Researcher: The target is the regulatory protein RecX from Candidatus Gottesmanbacteria: MDDEGLIKAKNYALRLIAIRPRSEREIKDKLTIYLRKKGLPGKLIEVVVSHLKEFDFINDTDFAKWWIMQRGTSAIRGSKIITLELKSKGVSSDIITELLPNPDDNQELEKAKIVISKSLRRKYSSFSPQIVKMKLANLLFRRGFTSQVIKKAIDETIQKS

The starting design is an 87-residue minibinder: DKDDSKFDEEEYEFMIRRLRKLLKIADFFEKSTDNDKKKKKFKKLKEKLESLLARVEEPYDNGENDEELAVEYYQIKKQARAAFFER

Here is the predicted structure of the unmutated complex.
């Protein structure tokens, strides 16, 4: 029972990890559901997770690096939203602070300017400047930029053009 | 977009770490299965993972093979998923 249950739980977790990197919290959450459905003891979670960490099958720093990289693939995003996402995955503040720039840094400002530049190339020619600024501010907010960066990026980009 | 045909150093490092992790998982399942058909499948997967890993770990040149590496990396992840979830 315990040996068979442990093997099943470990195999399940390894299959999840084989799909993509996972945070420790995600693995714990998935195991909680899995063990409950299988009628297996919840105490197996800590044993499996401890083993996965010991052998480096899960590592929250590696997960966070992967998350940051893949989240930037399709669209440029600000550090604020990526921070919130990593926190929701259980990644510690120490790891997040090490990997992500301050959300008000010049790097964030440059990212915001790129988003504005791409957006202006297509859609806003028929709108008043006031409406364009509002639409850009809303876009940047959804992309996870701070109010300070949003204001500065719009002021520097729209006034130059 | 600046998604050219070259990987940067972070992308190479991530690919190496990911391939090593898949290799460890494949090794675990190969040793833990008593089904000869599955054991052979995992052995074959391990050989493919080792071959690709050795190629990715070679001294970084100028990314001339990055497009081929990207295709092979995608294909091997697909093959690994099929092997790990097959009954």
């Amino acid at each position: 029972m315990d040996d068979e249950g442990l093997i099943k739980a470990k195999n399940y977790a390894l299959r999840l990890i084989a799909i993509r990197p996972r945070s420790e919290r995600e693995i714990k959450d998935k195991l909680t559901i899995y063990l409950r459905k299988k009628g297996l003891p919840g105490k197996l979670i800590e044993v499996v997770v401890s083993h996965l960490k010991e052998f480096d099958f899960i590592n929250d720093t590696d997960f966070a690096k992967w998350w940051i990289m893949q989240r930037g693939t399709s669209a440029i995003r600000g550090s604020k939203i990526i921070t919130l996402e990593l926190k929701s995955k259980g990644v510690s503040s120490d790891i997040i602070t090490e990997l992500l720039p301050n959300p008000d840094d010049n790097q964030e400002l440059e990212k915001a300017k790129i988003v504005i530049s791409k957006s202006l190339r297509r859609k806003y020619s028929s709108f008043s400047p006031q409406i364009v600024k509002m639409k850009l501010a809303n876009l940047l907010f959804r992309r996870g930029f701070t109010s300070q960066v949003i204001k500065k990026a719009i002021d520097e980009t729209i006034q130059k053009s | 977009d600046k998604d050219d045909s070259k990987f940067d150093e972070e992308e190479y490092e991530f690919m190496i770490r990911r391939l090593r992790k898949l290799l460890k998982i494949a090794d675990f399942f190969e040793k833990s299965t008593d089904n000869d058909k599955k054991k052979k499948k995992f052995k074959k997967l391990k050989e493919k993972l080792e071959s690709l890993l050795a190629r990715v770990e070679e001294p970084y040149d100028n990314g001339e093979n990055d497009e081929e590496l990207a295709v092979e990396y995608y294909q091997i992840k697909k093959q690994a998923r099929a092997a790990f979830f097959e009954r």

Modeller: Every structure and outcome here comes from computation, not measurement.

Researcher: Binder Ile25, in helix 1, rests against the target's Leu14, Ile17, Ala18 and Phe57. True or false: relative to the starting design, I25Y would favor binding.

Modeller: False; it is predicted to disfavor binding strongly. The variant has no reliable modelled pose, so its contacts are unknown. Isoleucine probably fits this hydrophobic patch closely, leaving too little room for a ring. The starting design remains the running best.

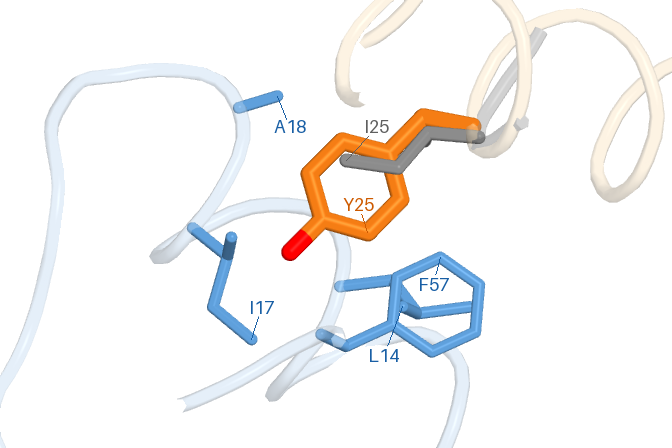
I25Y is laid onto the earlier pose, with the old side chain gray, the new one orange, and target Leu14, Ile17, Ala18 and Phe57 blue. Dashes in these pictures mark polar contacts in a single prediction; only those that persist from model to model count as bonds in the text.

Researcher: Binder Lys24, in helix 1, hydrogen-bonds to the backbone of target Phe55 and lies against Phe57. Binder Arg81, in helix 3, grazes target Ile19. How do K24F and R81F together alter the interaction?

Modeller: The predicted interaction is diminished, and both swaps are dropped. The binder's placement is uncertain. Phenylalanine cannot make lysine's side-chain hydrogen bond, which may matter, but either swap could be responsible.

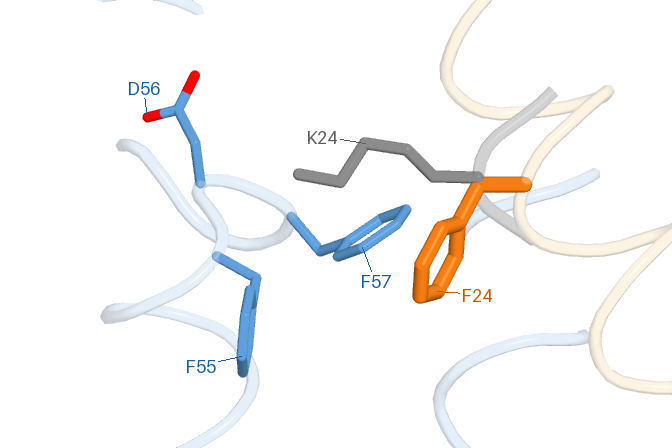
K24F is shown with target Phe55, Asp56 and Phe57.

Researcher: Back at binder Ile25, amid target Leu14, Ile17, Ala18 and Phe57, what would you anticipate from I25F?

Modeller: A large decline in predicted binding, with no dependable pose, so Ile25 stays. Phenylalanine lacks tyrosine's hydroxyl and also fares badly, which suggests that the trouble is the ring's bulk and shape.

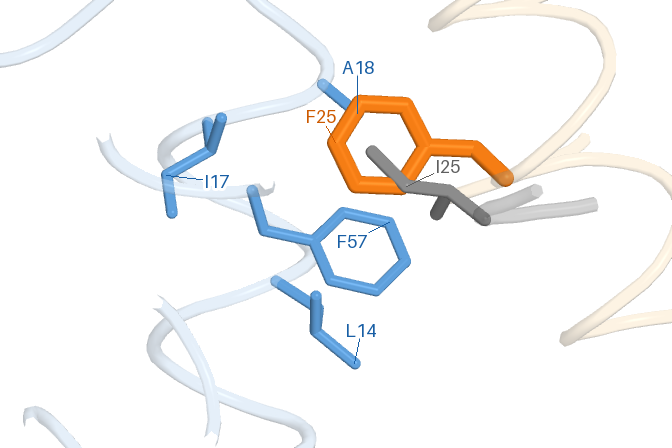
I25F is shown with target Leu14, Ile17, Ala18 and Phe57.

Researcher: Binder Phe28, one turn along helix 1, touches target Lys10 and Leu14. True or false: F28I would favor binding.

Modeller: True in the prediction, and this variant becomes the running best. Ile28 keeps target Leu14 and exchanges Lys10 for Phe57. The smaller, branched side chain may nestle better into the hydrophobic patch beside binder Ile25. The gain comes even though binder Arg17 now sits near another positive charge, target Lys65.

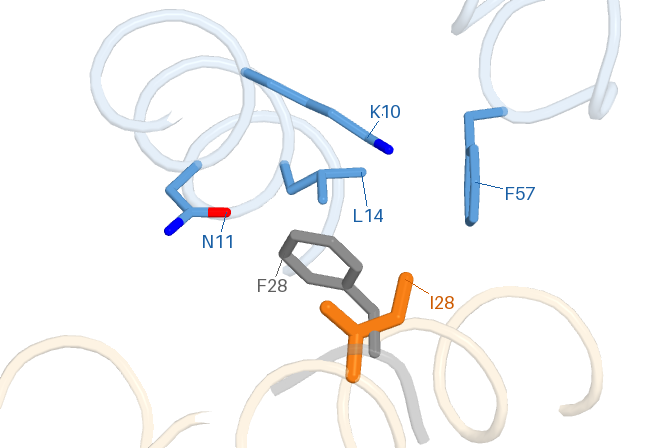
F28I is shown with target Lys10, Asn11, Leu14 and Phe57.

Researcher: Binder Asp1, in the opening loop, brushes target Ile76 and Lys118, while binder Lys24 meets the target's Phe55 backbone and Phe57. How do D1K and K24F alter the interaction?

Modeller: It is predicted to weaken, so neither is kept. Binder Lys1 finds no stable partner, and Phe24 touches target Phe57 but loses the hydrogen bond. Binder Lys21 gains a salt bridge to target Asp56, while binder Phe14 and Ile25 lose target Pro21 and Ile17, respectively. Both variants containing K24F decline, hinting that the lysine is useful, though neither isolates it.

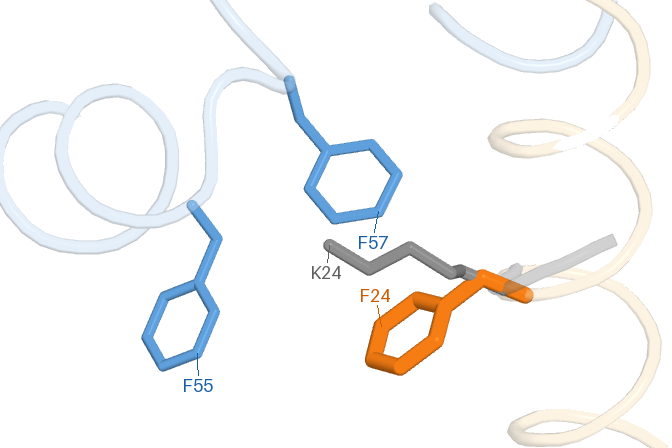
K24F is shown with target Phe55 and Phe57.

Researcher: Binder Leu22, in helix 1, sits against target Ala18. If you tried L22F, what would you expect?

Modeller: A steep fall in predicted binding, so Leu22 stays. There is no trustworthy pose to inspect. A residue as small as alanine lets helices approach closely, and a rigid ring may push them apart.

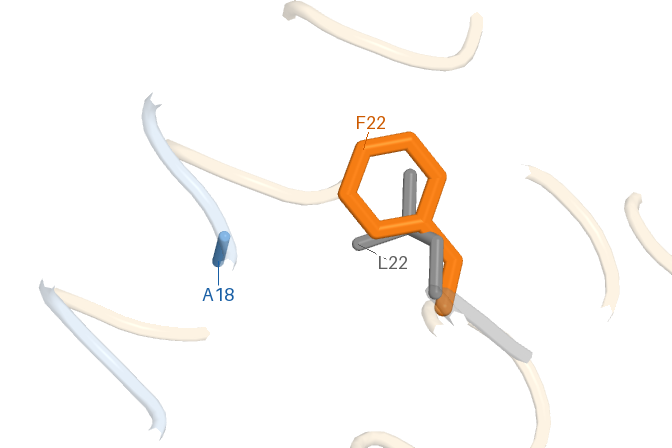
L22F is shown with target Ala18.

Researcher: Binder Lys2, in the opening loop, has no lasting contact with the target. True or false: K2R would favor binding.

Modeller: False; predicted binding is about the same, and the running best keeps Lys2. Arginine finds no partner either, as seems reasonable for a swap that preserves charge away from the interface.

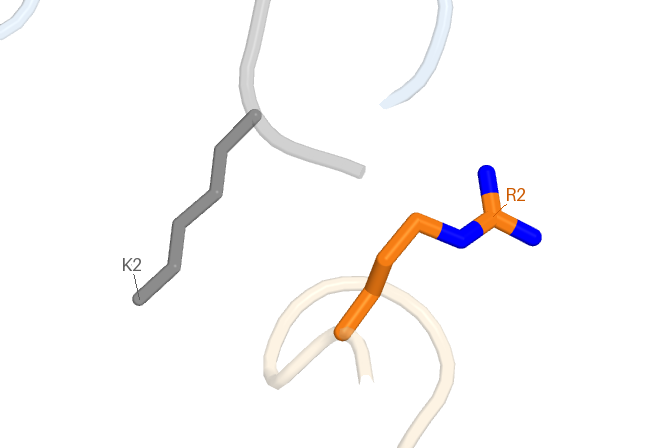
K2R is shown with the old binder laid onto the new pose and no target residue near enough to draw.

Researcher: In helix 3, binder Phe84 touches target Ala18, and binder Phe85 touches target Arg15 and Ile19. How do F84S and F85T alter the interaction?

Modeller: The modelled interaction is diminished, and the pair is discarded. Ser84 meets target Arg15 instead of Ala18, while Thr85 only skims Arg15 and leaves Ile19. Binder Lys21 also loses its hydrogen bond to the backbone of target Asp56. Threonine may be too short to cover this surface, but the two swaps' effects cannot be separated.

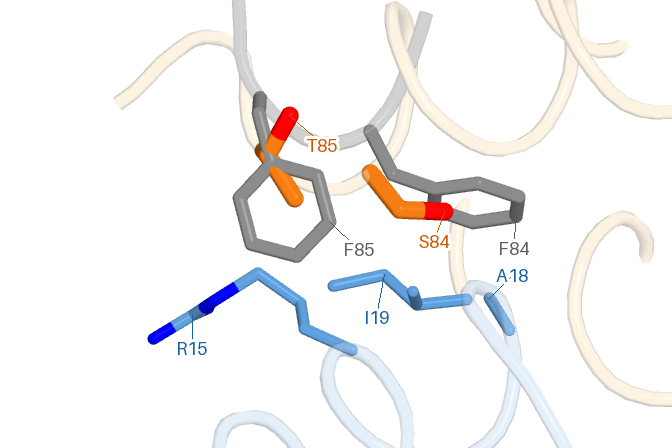
F84S and F85T are shown with target Arg15, Ala18 and Ile19.

Researcher: Binder Ser32, in helix 1, makes no consistent target contact. What would you anticipate from S32E?

Modeller: An improvement in predicted binding, so it joins F28I in the running best. Glu32 forms a salt bridge with target Lys10 and a hydrogen bond with Asn11. Its length and negative charge probably let it use polar partners beyond serine's reach. Binder Arg17 also no longer sits close to target Lys65.

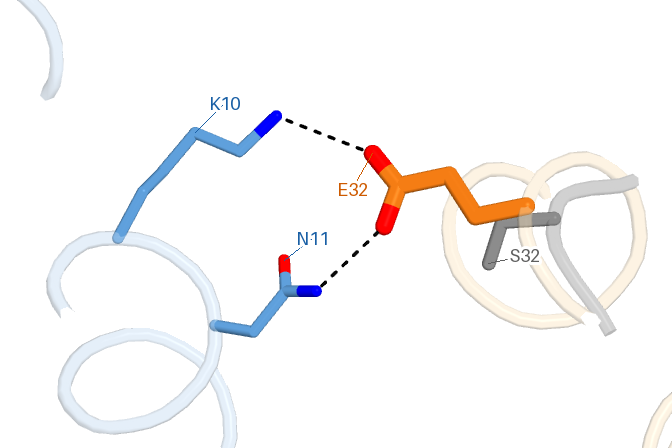
S32E is shown with target Lys10 and Asn11.

Researcher: Binder Arg18, in helix 1, hydrogen-bonds to the backbone of target Ile17 and Ala18 and leans on Arg20. True or false: R18Q would favor binding.

Modeller: False; it is expected to disfavor binding, and Arg18 stays. Gln18 touches target Pro21 but makes neither hydrogen bond. Binder Lys21 loses its bond to the backbone of target Asp56, though binder Lys77 gains one to that of target Ile19. A target helix ends here, and helix ends expose carbonyl oxygens that glutamine may be too short to reach.

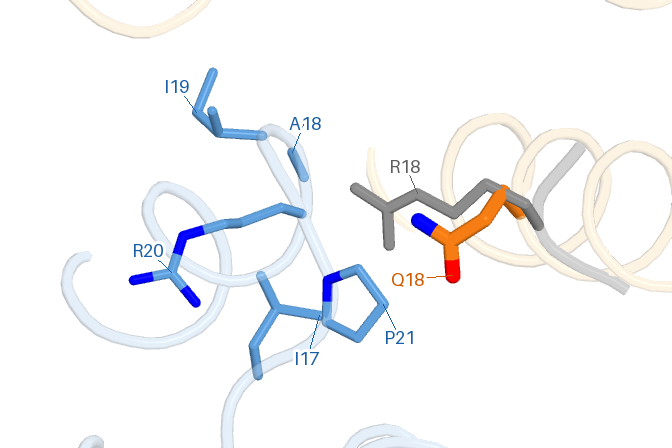
R18Q is shown with target Ile17, Ala18, Ile19, Arg20 and Pro21.

Researcher: Binder Phe14, in helix 1, contacts target Pro21, Trp66 and Met69, and binder Phe85 contacts target Arg15 and Ile19. How do F14I and F85Q alter the interaction?

Modeller: The predicted interaction is enhanced, and both enter the running best. Ile14 keeps target Trp66 and Met69 and trades Pro21 for Lys65. Gln85 retains target Ile19, which threonine does not. Binder Lys21 leaves target Phe57, settles against Asp56 and forms a salt bridge with Asp62. Neither swapped position seems to need a ring, though the gain belongs to the pair.

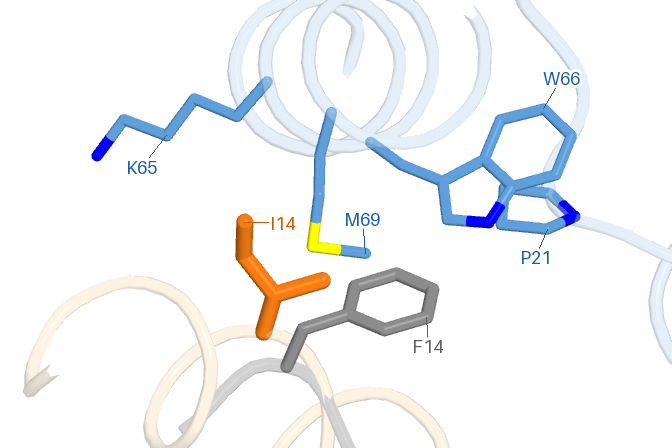
F14I is shown with target Pro21, Lys65, Trp66 and Met69.

Researcher: Binder Arg18 bonds to the target backbone at Ile17 and Ala18, and binder Ile25 fills the hydrophobic patch. Binder Phe29, also in helix 1, covers target Asn11, Leu14 and Arg15. What would you expect from R18L, I25F and F29Y together?

Modeller: A large predicted decline, so none is carried forward. No credible pose emerges. I25F is already very damaging alone, and leucine cannot supply arginine's hydrogen bonds. Those could explain the result, leaving F29Y's own effect unknown.

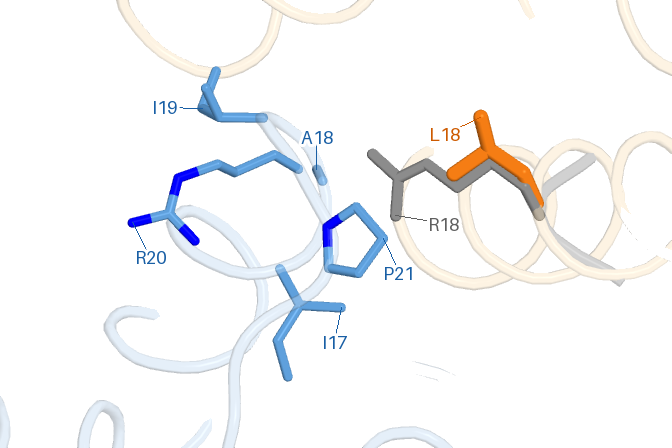
R18L is laid onto the earlier pose beside target Ile17, Ala18, Ile19, Arg20 and Pro21.

Researcher: Binder Asp1 now has no stable partner. Binder Arg18, besides its two backbone bonds, touches target Ala18, Arg20 and Pro21. True or false: D1G with R18Y would favor binding.

Modeller: False; computed binding is essentially unaffected, and the running best stands. Gly1 stays unengaged. Tyr18 hydrogen-bonds to the backbone of target Ile17, Ala18 and Arg20 and lies against Arg20 and Pro21. Binder Glu86 gains a salt bridge with target Arg15, while binder Gln85 loses target Ile19. This suggests that reach and hydrogen bonding matter more than charge at binder position 18.

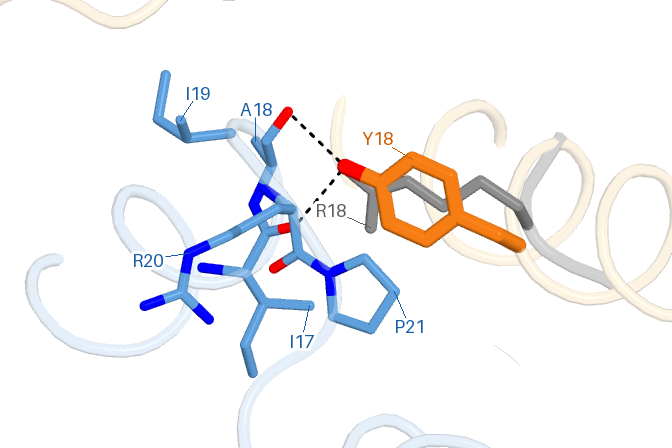
R18Y is shown with target Ile17, Ala18, Ile19, Arg20 and Pro21.

Researcher: Binder Lys21, in helix 1, bonds to the backbone of target Asp56 and pairs with Asp62. Binder Lys24 touches target Phe57, and binder Ile25 touches target Leu14, Ile17, Ala18 and Phe57. How do K21R, K24L and I25W alter the interaction?

Modeller: It is greatly diminished in the prediction, and all three are dropped. The binder cannot be placed reliably. Tryptophan is the likeliest cause, given how smaller rings fare at position 25, but replacing the lysines may contribute.

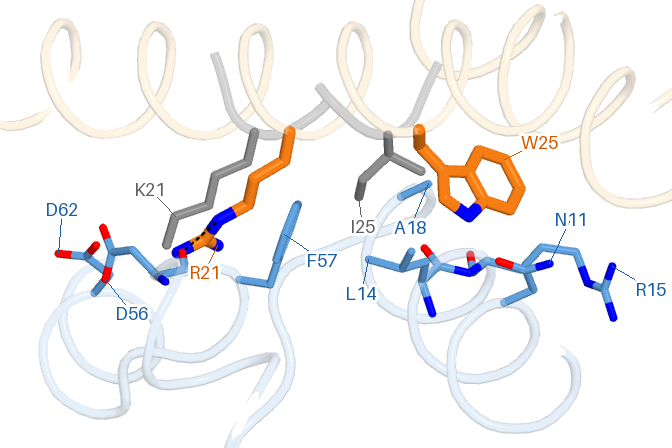
I25W and K21R are shown with target Asn11, Leu14, Arg15, Ala18, Asp56, Phe57 and Asp62.

Researcher: Binder Phe84 rests on target Ala18, while Asp1 and Arg87, at the binder's two ends, have no lasting target contacts. What would you anticipate from D1G, F84A and R87H?

Modeller: An improvement in predicted binding, and all three join the running best. Gly1 remains free, Ala84 only grazes target Arg15 and Ala18, and His87 hydrogen-bonds to target Asn11. Binder Gln85 gains a bond to the backbone of target Arg15. Binder Arg18 and Lys21 lose some packing, against target Ala18 and Asp56 respectively. The small alanine may let the binder's tail settle into its new hydrogen bonds, but no single swap can take the credit.

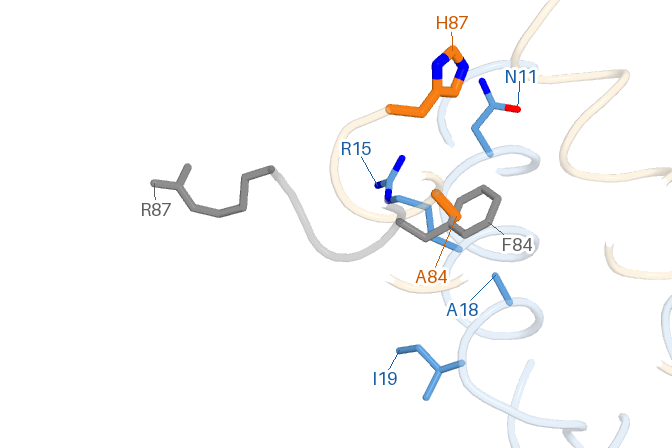
F84A and R87H are shown with target Asn11, Arg15, Ala18 and Ile19.

Researcher: Which design is best overall?

Modeller: The one carrying D1G, F14I, F28I, S32E, F84A, F85Q and R87H, predicted to bind far better than the start: GKDDSKFDEEEYEIMIRRLRKLLKIADIFEKETDNDKKKKKFKKLKEKLESLLARVEEPYDNGENDEELAVEYYQIKKQARAAAQEH

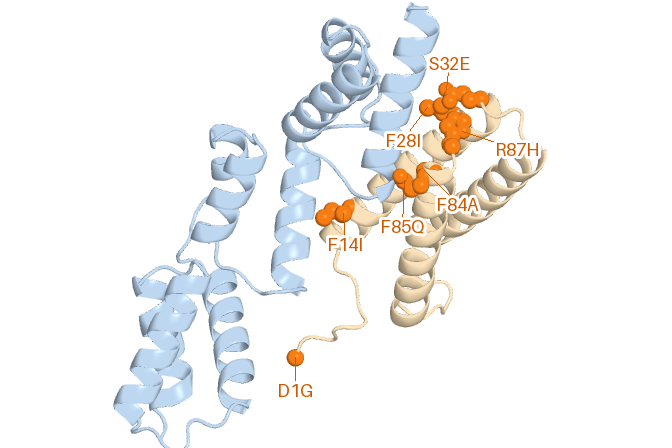
The final complex is shown with the target pale blue, the binder pale orange, and side chains that differ from the start as orange spheres.

Researcher: What does this target want from a binder?

Modeller: The predictions favor an interface carried by helix 1, with aliphatic side chains at its center. Binder Leu22, Ile25 and Ile28, flanked by Phe29, cover the patch formed by target Leu14, Ile17, Ala18 and Phe57. Binder Ile14 covers target Trp66 and Met69.

Around that center, they favor long polar side chains. Binder position 18 needs a donor that reaches the backbone of target Ile17 and Ala18, as arginine and tyrosine do. Binder Arg17 and Lys21 pair with target Asp62, binder Lys24 bonds to the backbone of target Phe55, and binder Glu32 engages target Lys10 and Asn11. Binder Gln85 and His87 add hydrogen bonds at the edge, though their support comes only from combined swaps.

Above all, the predictions argue against aromatic rings at binder positions 22 and 25. They also disfavor glutamine at 18, serine and threonine together at 84 and 85, and, less certainly, phenylalanine at 24.